Design review of a minibinder against a ribonuclease P protein

The target was the protein component of ribonuclease P from Prevotellaceae, part of the enzyme that trims precursor tRNAs.

Target sequence: MSEQKTFTLPKQERLCSRTLIEQLFLGHSQHKKEWPVRVVYQVVKRKDEDDAQAEVLMSVSKRYFKRAVKRNLVKRQLRESYRLHKAILTDVLALHPDTKILIAFIWLSGQTYDSVKVEKAVKAALEKIVDSLEQ

Starting binder, an 86-residue helical miniprotein: QLSPAQERRLAELRPAFFELMRGAGGGAIFELFEPDLSEDEEDAAFAAWIEGLSEAQARRAFANWSNVFEDEEPEAARRVRRLLRQ

Co-folded model of the target and the binder:
Amino acid sequence: MSEQKTFTLPKQERLCSRTLIEQLFLGHSQHKKEWPVRVVYQVVKRKDEDDAQAEVLMSVSKRYFKRAVKRNLVKRQLRESYRLHKAILTDVLALHPDTKILIAFIWLSGQTYDSVKVEKAVKAALEKIVDSLEQ
Amino acid sequence: QLSPAQERRLAELRPAFFELMRGAGGGAIFELFEPDLSEDEEDAAFAAWIEGLSEAQARRAFANWSNVFEDEEPEAARRVRRLLRQ
């Protein structure tokens, strides 16, 4: 049985468009906190079936870690945690085919944590996003 | 484009917002556009981006993000909200 070792998000799921990132920053975004992570998110129009259901970015400030190695470690933990649990969100988004969600995951702590703690926080944040969408 | 009164109001708001977002990590968003920027280059890019916003864009974003980071930067968020009321 082969083990899949990729922790990278598919390109279509990466929020990297300057226009969309600015829209997340300048528009009416919602936020939820699950220490040590905050999510800031906004529902936008989905262009067509080829467009992603969700696009995400992971933000880890130099304020918390001056060394890129630690920032990249945390970003990998966040990306893997999202990859493992994104179905929580995408299953609900299937009920809203004209919508796409933009999410920024923002790290809030000056220290690193083990992957289980990061995963729990990301999963809980995604559950909070889903709860807000169903209201 | 901006009136002199609008410019004076933004001259106080922009540094307050920059301080809020720098403390809370908002400036890191530019890491996705221009990787490997130094801290000074990130700060300059973020400050320039803030300066390019219209007054309407700025006030809306500053209100939203002061609410987002109230827990992390309560004094900076309070200052931004106070200036927005002016």

The site spanned a target helix carrying Ile21 and Phe25, a sheet bearing Val40 and Ile106, and a basic loop with Lys62 and Arg63. All structures and binding changes here were computed, not measured in the lab. Each variant was made from, and compared with, the best design so far, called the parent. Mutations were always in the binder.

The first variant had tyrosine in place of Arg22 and aspartate in place of Glu73, which, per the model, probably impaired recognition severely. Tyr22 packed against target Arg63, but the shorter Asp73 lost the salt bridge to it, and binder Gly23 lost its backbone hydrogen bond there. Neither mutation could be singled out.

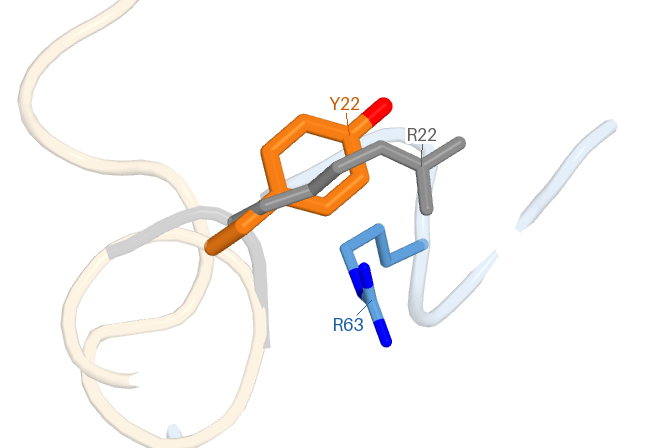
Tyrosine in place of Arg22 near target Arg63, with the old side chain gray, the new one orange and the target blue. In every panel, a dashed line is a polar contact in that particular model; the discussion ignores those that don't recur across predictions.

In silico, arginine in place of Gly23 raised affinity. The contacts did not explain this, since Arg23 only grazed target Arg63 and binder Glu73 lost its salt bridge. Replacing flexible glycine may have steadied the first helix. This variant became the parent.

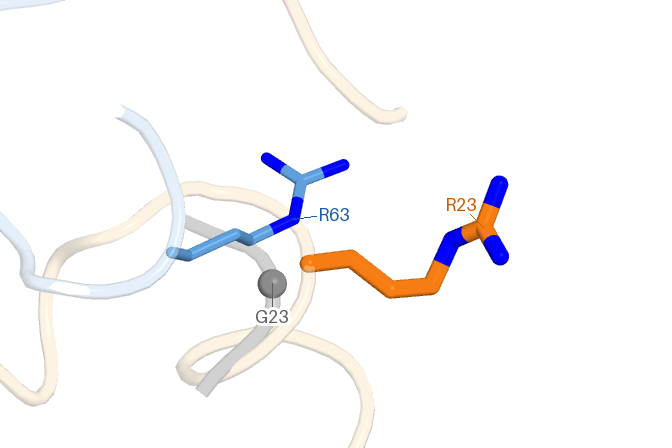
Arginine in place of Gly23 near target Arg63.

From what the model said, serine in place of Glu39, isoleucine in place of Leu53 and glycine in place of Ala61 likely diminished binding greatly. Ser39 gave up a salt bridge to target Lys66, while Ile53 still met target Leu26. Gly61 may also have loosened the fourth helix.

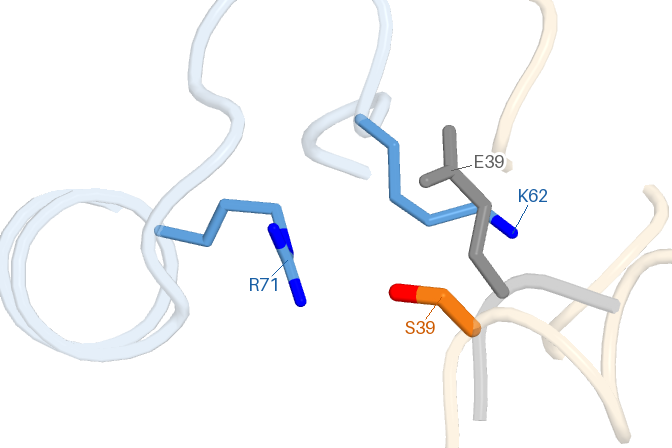
Serine in place of Glu39 near target Lys62 and Arg71, with the old binder laid onto the new pose.

With aspartate in place of Glu42, glutamate in place of Arg60 and asparagine in place of Glu72, the binder was predicted to hold on far more loosely than the parent. The model could not place it reliably. Binder Arg60 had rested on target His28, and Glu72 had paired with target Lys33 and Arg38, which neutral asparagine could not do through charge.

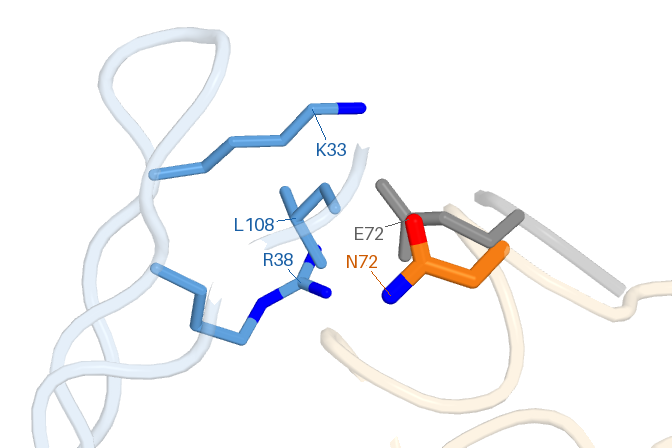
Asparagine in place of Glu72, laid onto the parent's pose, with target Lys33, Arg38 and Leu108.

Per the model, asparagine in place of Phe17, tryptophan in place of Leu53 and aspartate in place of Glu73 probably impaired recognition. Trp53 kept the contact with target Leu26, and position 73 had no steady partner either way. Small, polar Asn17 left target Phe25, a plausible cause.

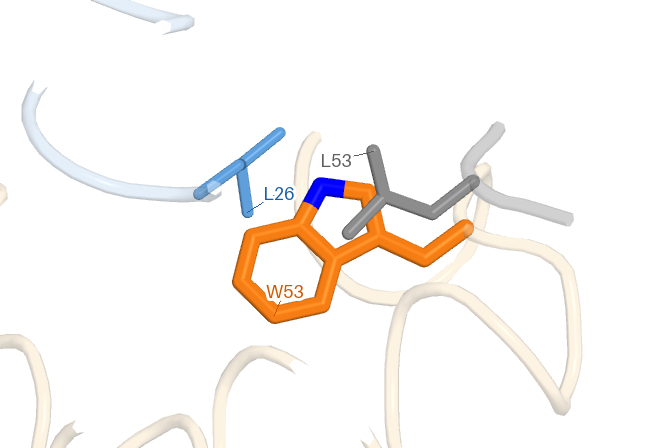
Tryptophan in place of Leu53 beside target Leu26.

In silico, isoleucine in place of Phe17 and glycine in place of Ala24 lowered affinity sharply. Though hydrophobic, Ile17 also lost target Phe25, suggesting that the ring's reach mattered. Gly24 made little contact, like the alanine, but may have weakened its helix.

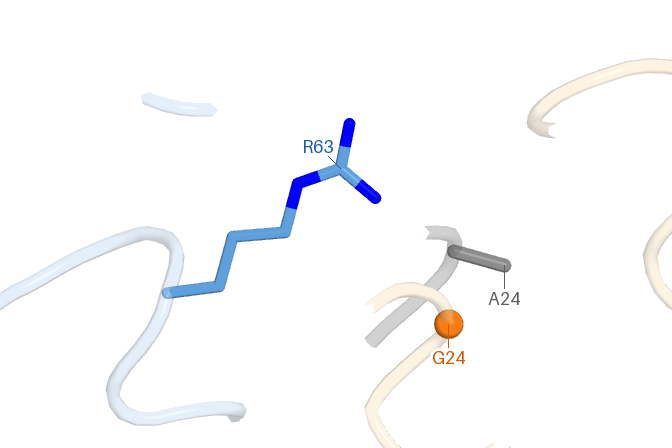
Glycine in place of Ala24 near target Arg63.

From what the model said, phenylalanine in place of both Trp49 and Asn64 likely enhanced binding. Phe49 lost a hydrogen bond to target Glu22 but still packed on it and on Phe25, which binder Phe30 and Ile50 now reached too. Phe64 exchanged one hydrogen bond for broad packing over target Gly27, Ser29, Gln30, His31 and Val40. The added burial plausibly outweighed the lost bonds, and both mutations were carried forward.

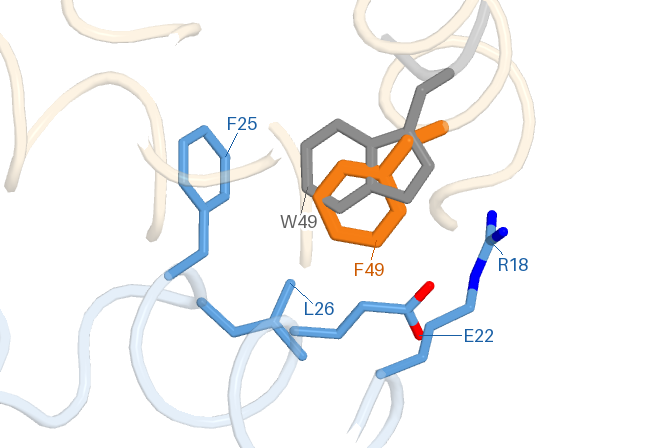
Phenylalanine in place of Trp49 with target Arg18, Glu22, Phe25 and Leu26.

After tyrosine went in place of Phe64 and phenylalanine in place of Glu72, the modelled grip was looser than the parent's. Tyr64 hydrogen-bonded to the target backbone but left target Val40. Phe72 found target Trp35 and Tyr64 while abandoning the salt bridges to Lys33 and Arg38. Either trade could have been costly.

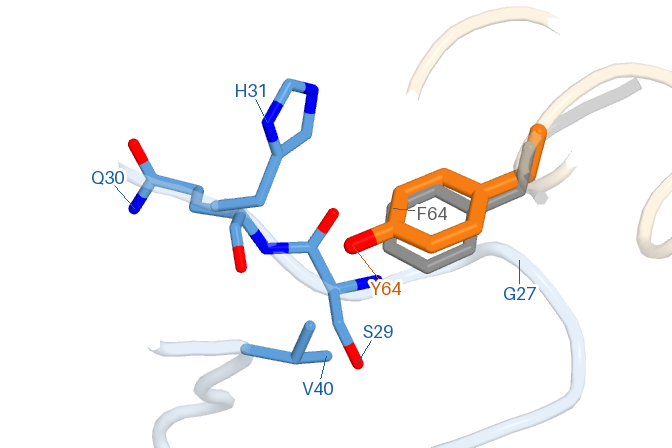
Tyrosine in place of Phe64 with target Gly27, Ser29, Gln30, His31 and Val40.

Per the model, glutamate in place of Leu37 probably impaired recognition severely. A backbone hydrogen bond to target Lys62 became a salt bridge, but the binder shifted, pulling its Phe17 and Met21 off target Phe25. The charge pair apparently could not make up for the disturbed fit.

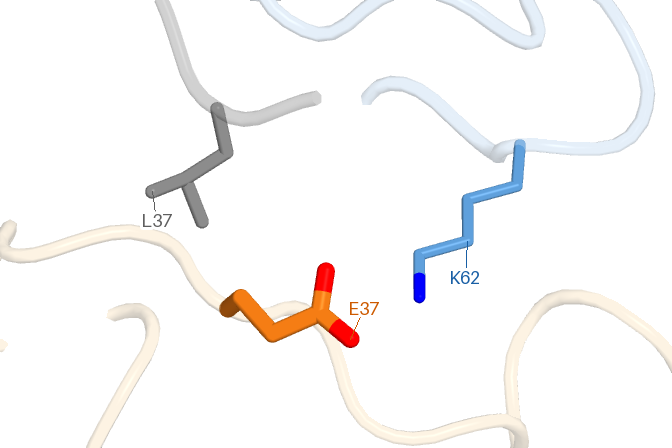
Glutamate in place of Leu37 near target Lys62, with the old binder laid onto the new pose.

In silico, leucine in place of Ile50 left affinity about the same. Leu50 lost contact with target Phe25, which other binder residues presumably covered well enough. The parent was kept.

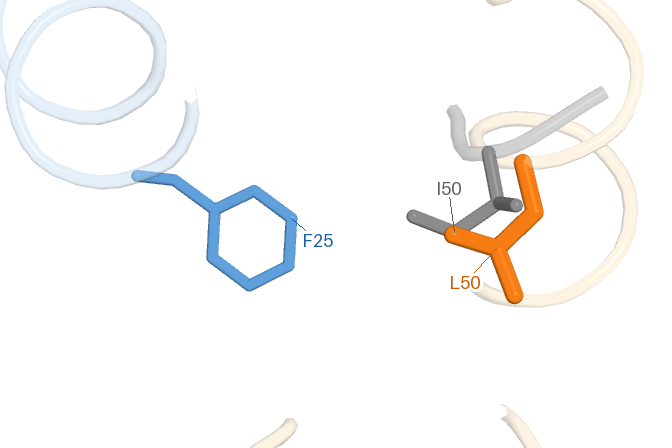
Leucine in place of Ile50 near target Phe25.

From what the model said, glutamine in place of Glu42 likely had little effect on binding. The salt bridge to target Lys62 disappeared, so it seemed dispensable, as exposed charge pairs often are. The mutation was not retained.

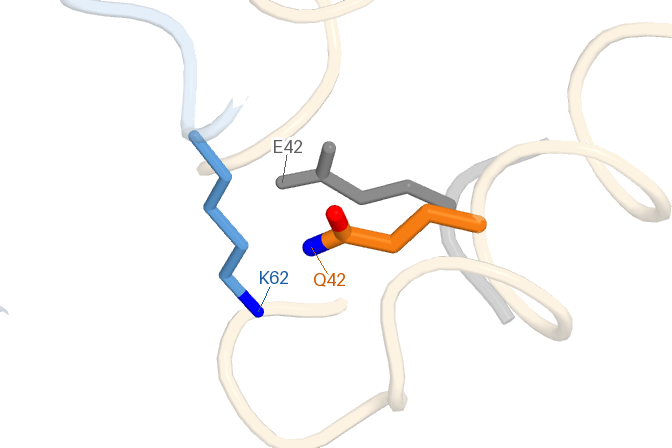
Glutamine in place of Glu42 near target Lys62.

With serine in place of Asn67 and glutamine in place of Glu73, the binder was expected to hold about as tightly as the parent, which stayed. Ser67 preserved the hydrogen bond to target His31, and Gln73 merely brushed target Tyr64. Binder Asp71 took over the salt bridge to target Arg38 from Glu72.

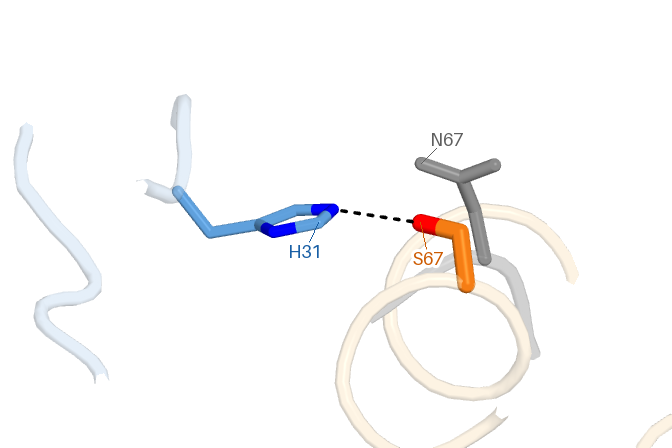
Serine in place of Asn67 beside target His31.

Per the model, glutamine in place of Arg22, phenylalanine in place of Leu37 and leucine in place of Phe64 probably impaired recognition severely. Positions 22 and 37 lost their backbone hydrogen bonds to target Arg63 and Lys62, and Leu64 exchanged the ring's broad footprint for target Leu26 alone. The binder shifted, again taking Phe17 and Met21 off target Phe25.

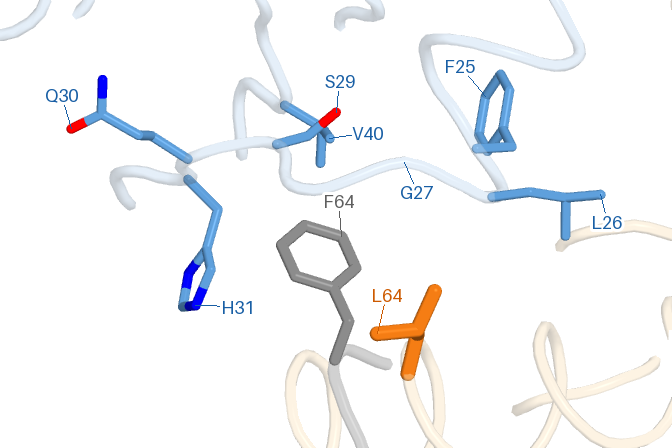
Leucine in place of Phe64 with target Phe25 to Gly27, Ser29 to His31, and Val40.

In silico, glutamine in place of Ala28, leucine in place of Phe30 and valine in place of Phe33 hardly altered affinity. Gln28 added a hydrogen bond to the backbone of target Lys62, perhaps offsetting thinner packing, as Leu30 left target Phe25 and Val33 moved from target Arg18 and Ile21 to Cys16. None was kept.

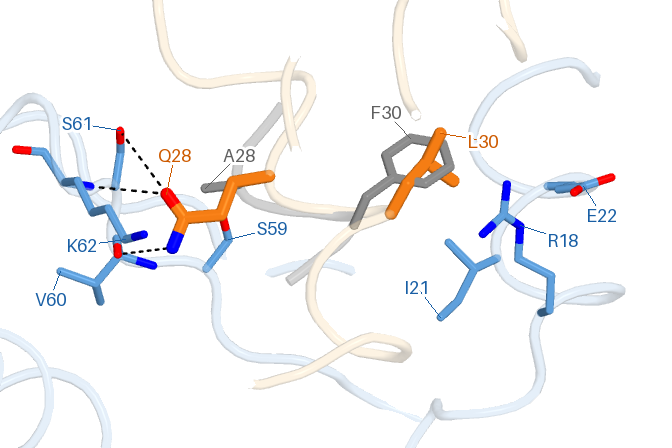
Glutamine in place of Ala28 and leucine in place of Phe30, with target Arg18, Ile21, Glu22 and Ser59 to Lys62.

From what the model said, aspartate in place of Glu31, leucine in place of Phe33 and glutamate in place of Asp40 likely enhanced binding. Asp31 dropped a salt bridge to target Lys75, and position 40 remained without a partner. Leu33 still packed on target Arg18 and Ile21, and its smaller size may have let binder Ile29 and Leu32 settle onto target Ile21 and Cys16. All three entered the parent.

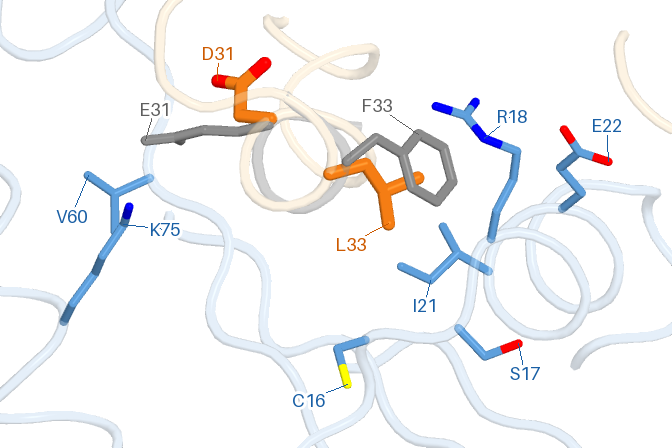
Leucine in place of Phe33 and aspartate in place of Glu31, with target Cys16 to Arg18, Ile21, Glu22, Val60 and Lys75.

After tyrosine went in place of Arg23, the predicted hold was looser than the parent's. The backbone hydrogen bond that Arg23 by now made to target Arg63 was lost, and binder Phe30 left target Ile21 and Phe25. The bulky ring may have unsettled neighboring packing.

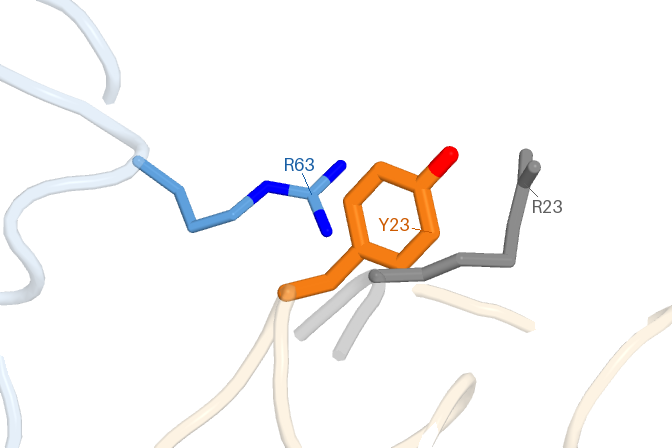
Tyrosine in place of Arg23 near target Arg63.

Per the model, glutamine in place of Arg23, glutamate in place of Leu33 and aspartate in place of Glu72 probably impaired recognition. Gln23 kept the backbone bond, and Asp72 kept both salt bridges but lost target Leu108. Charged Glu33 left target Arg18 and Ile21, suggesting that this spot preferred a hydrophobic partner.

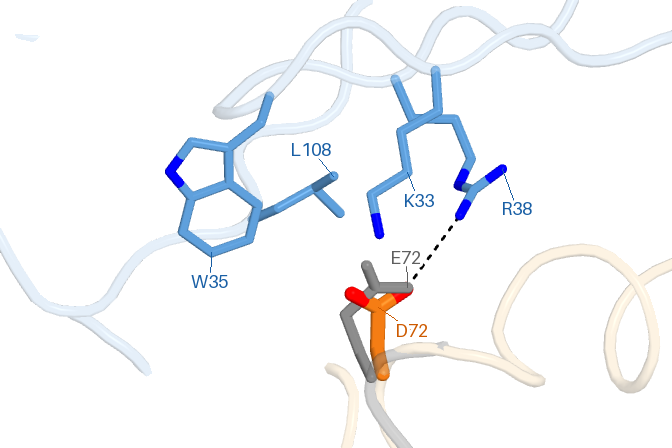
Aspartate in place of Glu72 with target Lys33, Trp35, Arg38 and Leu108.

In silico, lysine in place of Arg22, isoleucine in place of Leu37 and aspartate in place of Glu39 left affinity much as it was. Lys22 lost the bond to target Arg63 but also removed a close like-charge pairing. Ile37 skimmed target Lys62 as leucine had, while Asp39 formed a salt bridge with it. The parent stood.

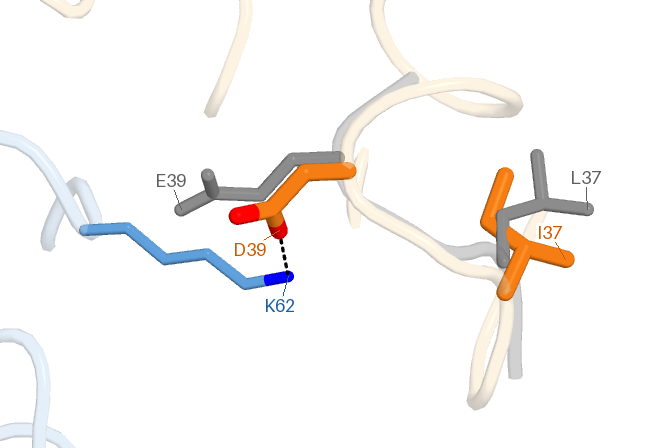
Aspartate in place of Glu39 and isoleucine in place of Leu37 near target Lys62.

From what the model said, leucine in place of Ala28, isoleucine in place of Leu33 and arginine in place of Leu53 likely diminished binding. Ile33 and Arg53 kept their predecessors' contacts. Leu28 left target Ser61, and binder Ile29 lost its backbone bond to target Ser59, so branched bulk may have fitted poorly there.

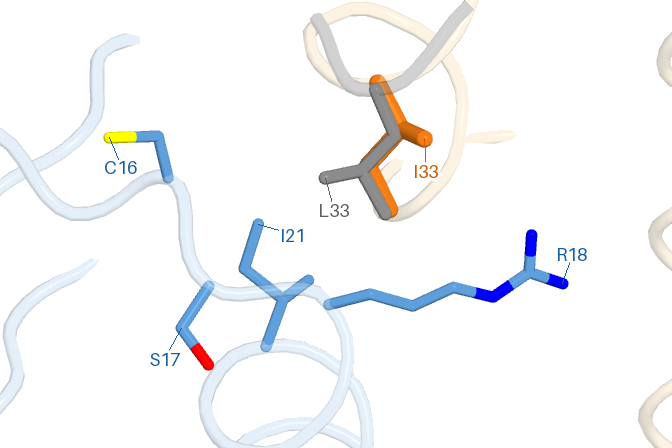
Isoleucine in place of Leu33 with target Cys16, Ser17, Arg18 and Ile21.

The best design carried Arg23, Asp31, Leu33, Glu40, Phe49 and Phe64. It was predicted to bind far better than the start, with a confidently modelled interface.

Final sequence: QLSPAQERRLAELRPAFFELMRRAGGGAIFDLLEPDLSEEEEDAAFAAFIEGLSEAQARRAFAFWSNVFEDEEPEAARRVRRLLRQ

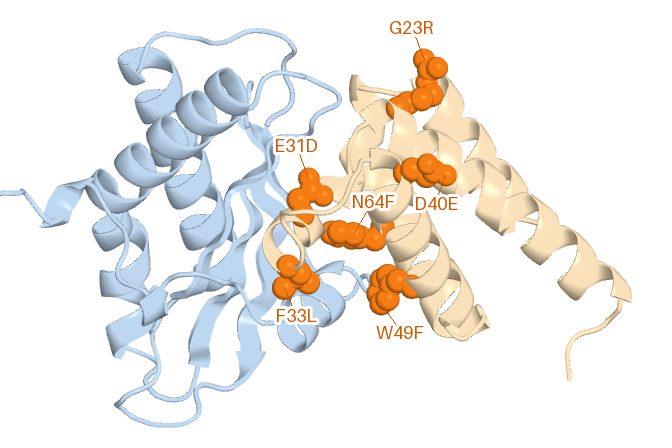
The final complex, target pale blue and binder pale orange, with mutated side chains as orange spheres.

The predictions favored a hydrophobic cluster around target Phe25, including binder Phe17, Met21, Ile29, Phe30, Phe49 and Trp65. They also favored phenylalanine at binder position 64 over target His31 and Val40, leucine at 33 against target Ile21, glutamate at 72 facing target Lys33 and Arg38, and arginine over glycine or tyrosine at 23. Only the last preference rested on single mutations. Binder positions 42, 50 and 67 tolerated conservative changes.

The model disfavored glutamate at binder position 37 and, within combined variants, loss of the ring at 17, charge at 33 and new glycines in helices. Overall, it favored preserving the packing around target Phe25 over adding salt bridges to the basic loop.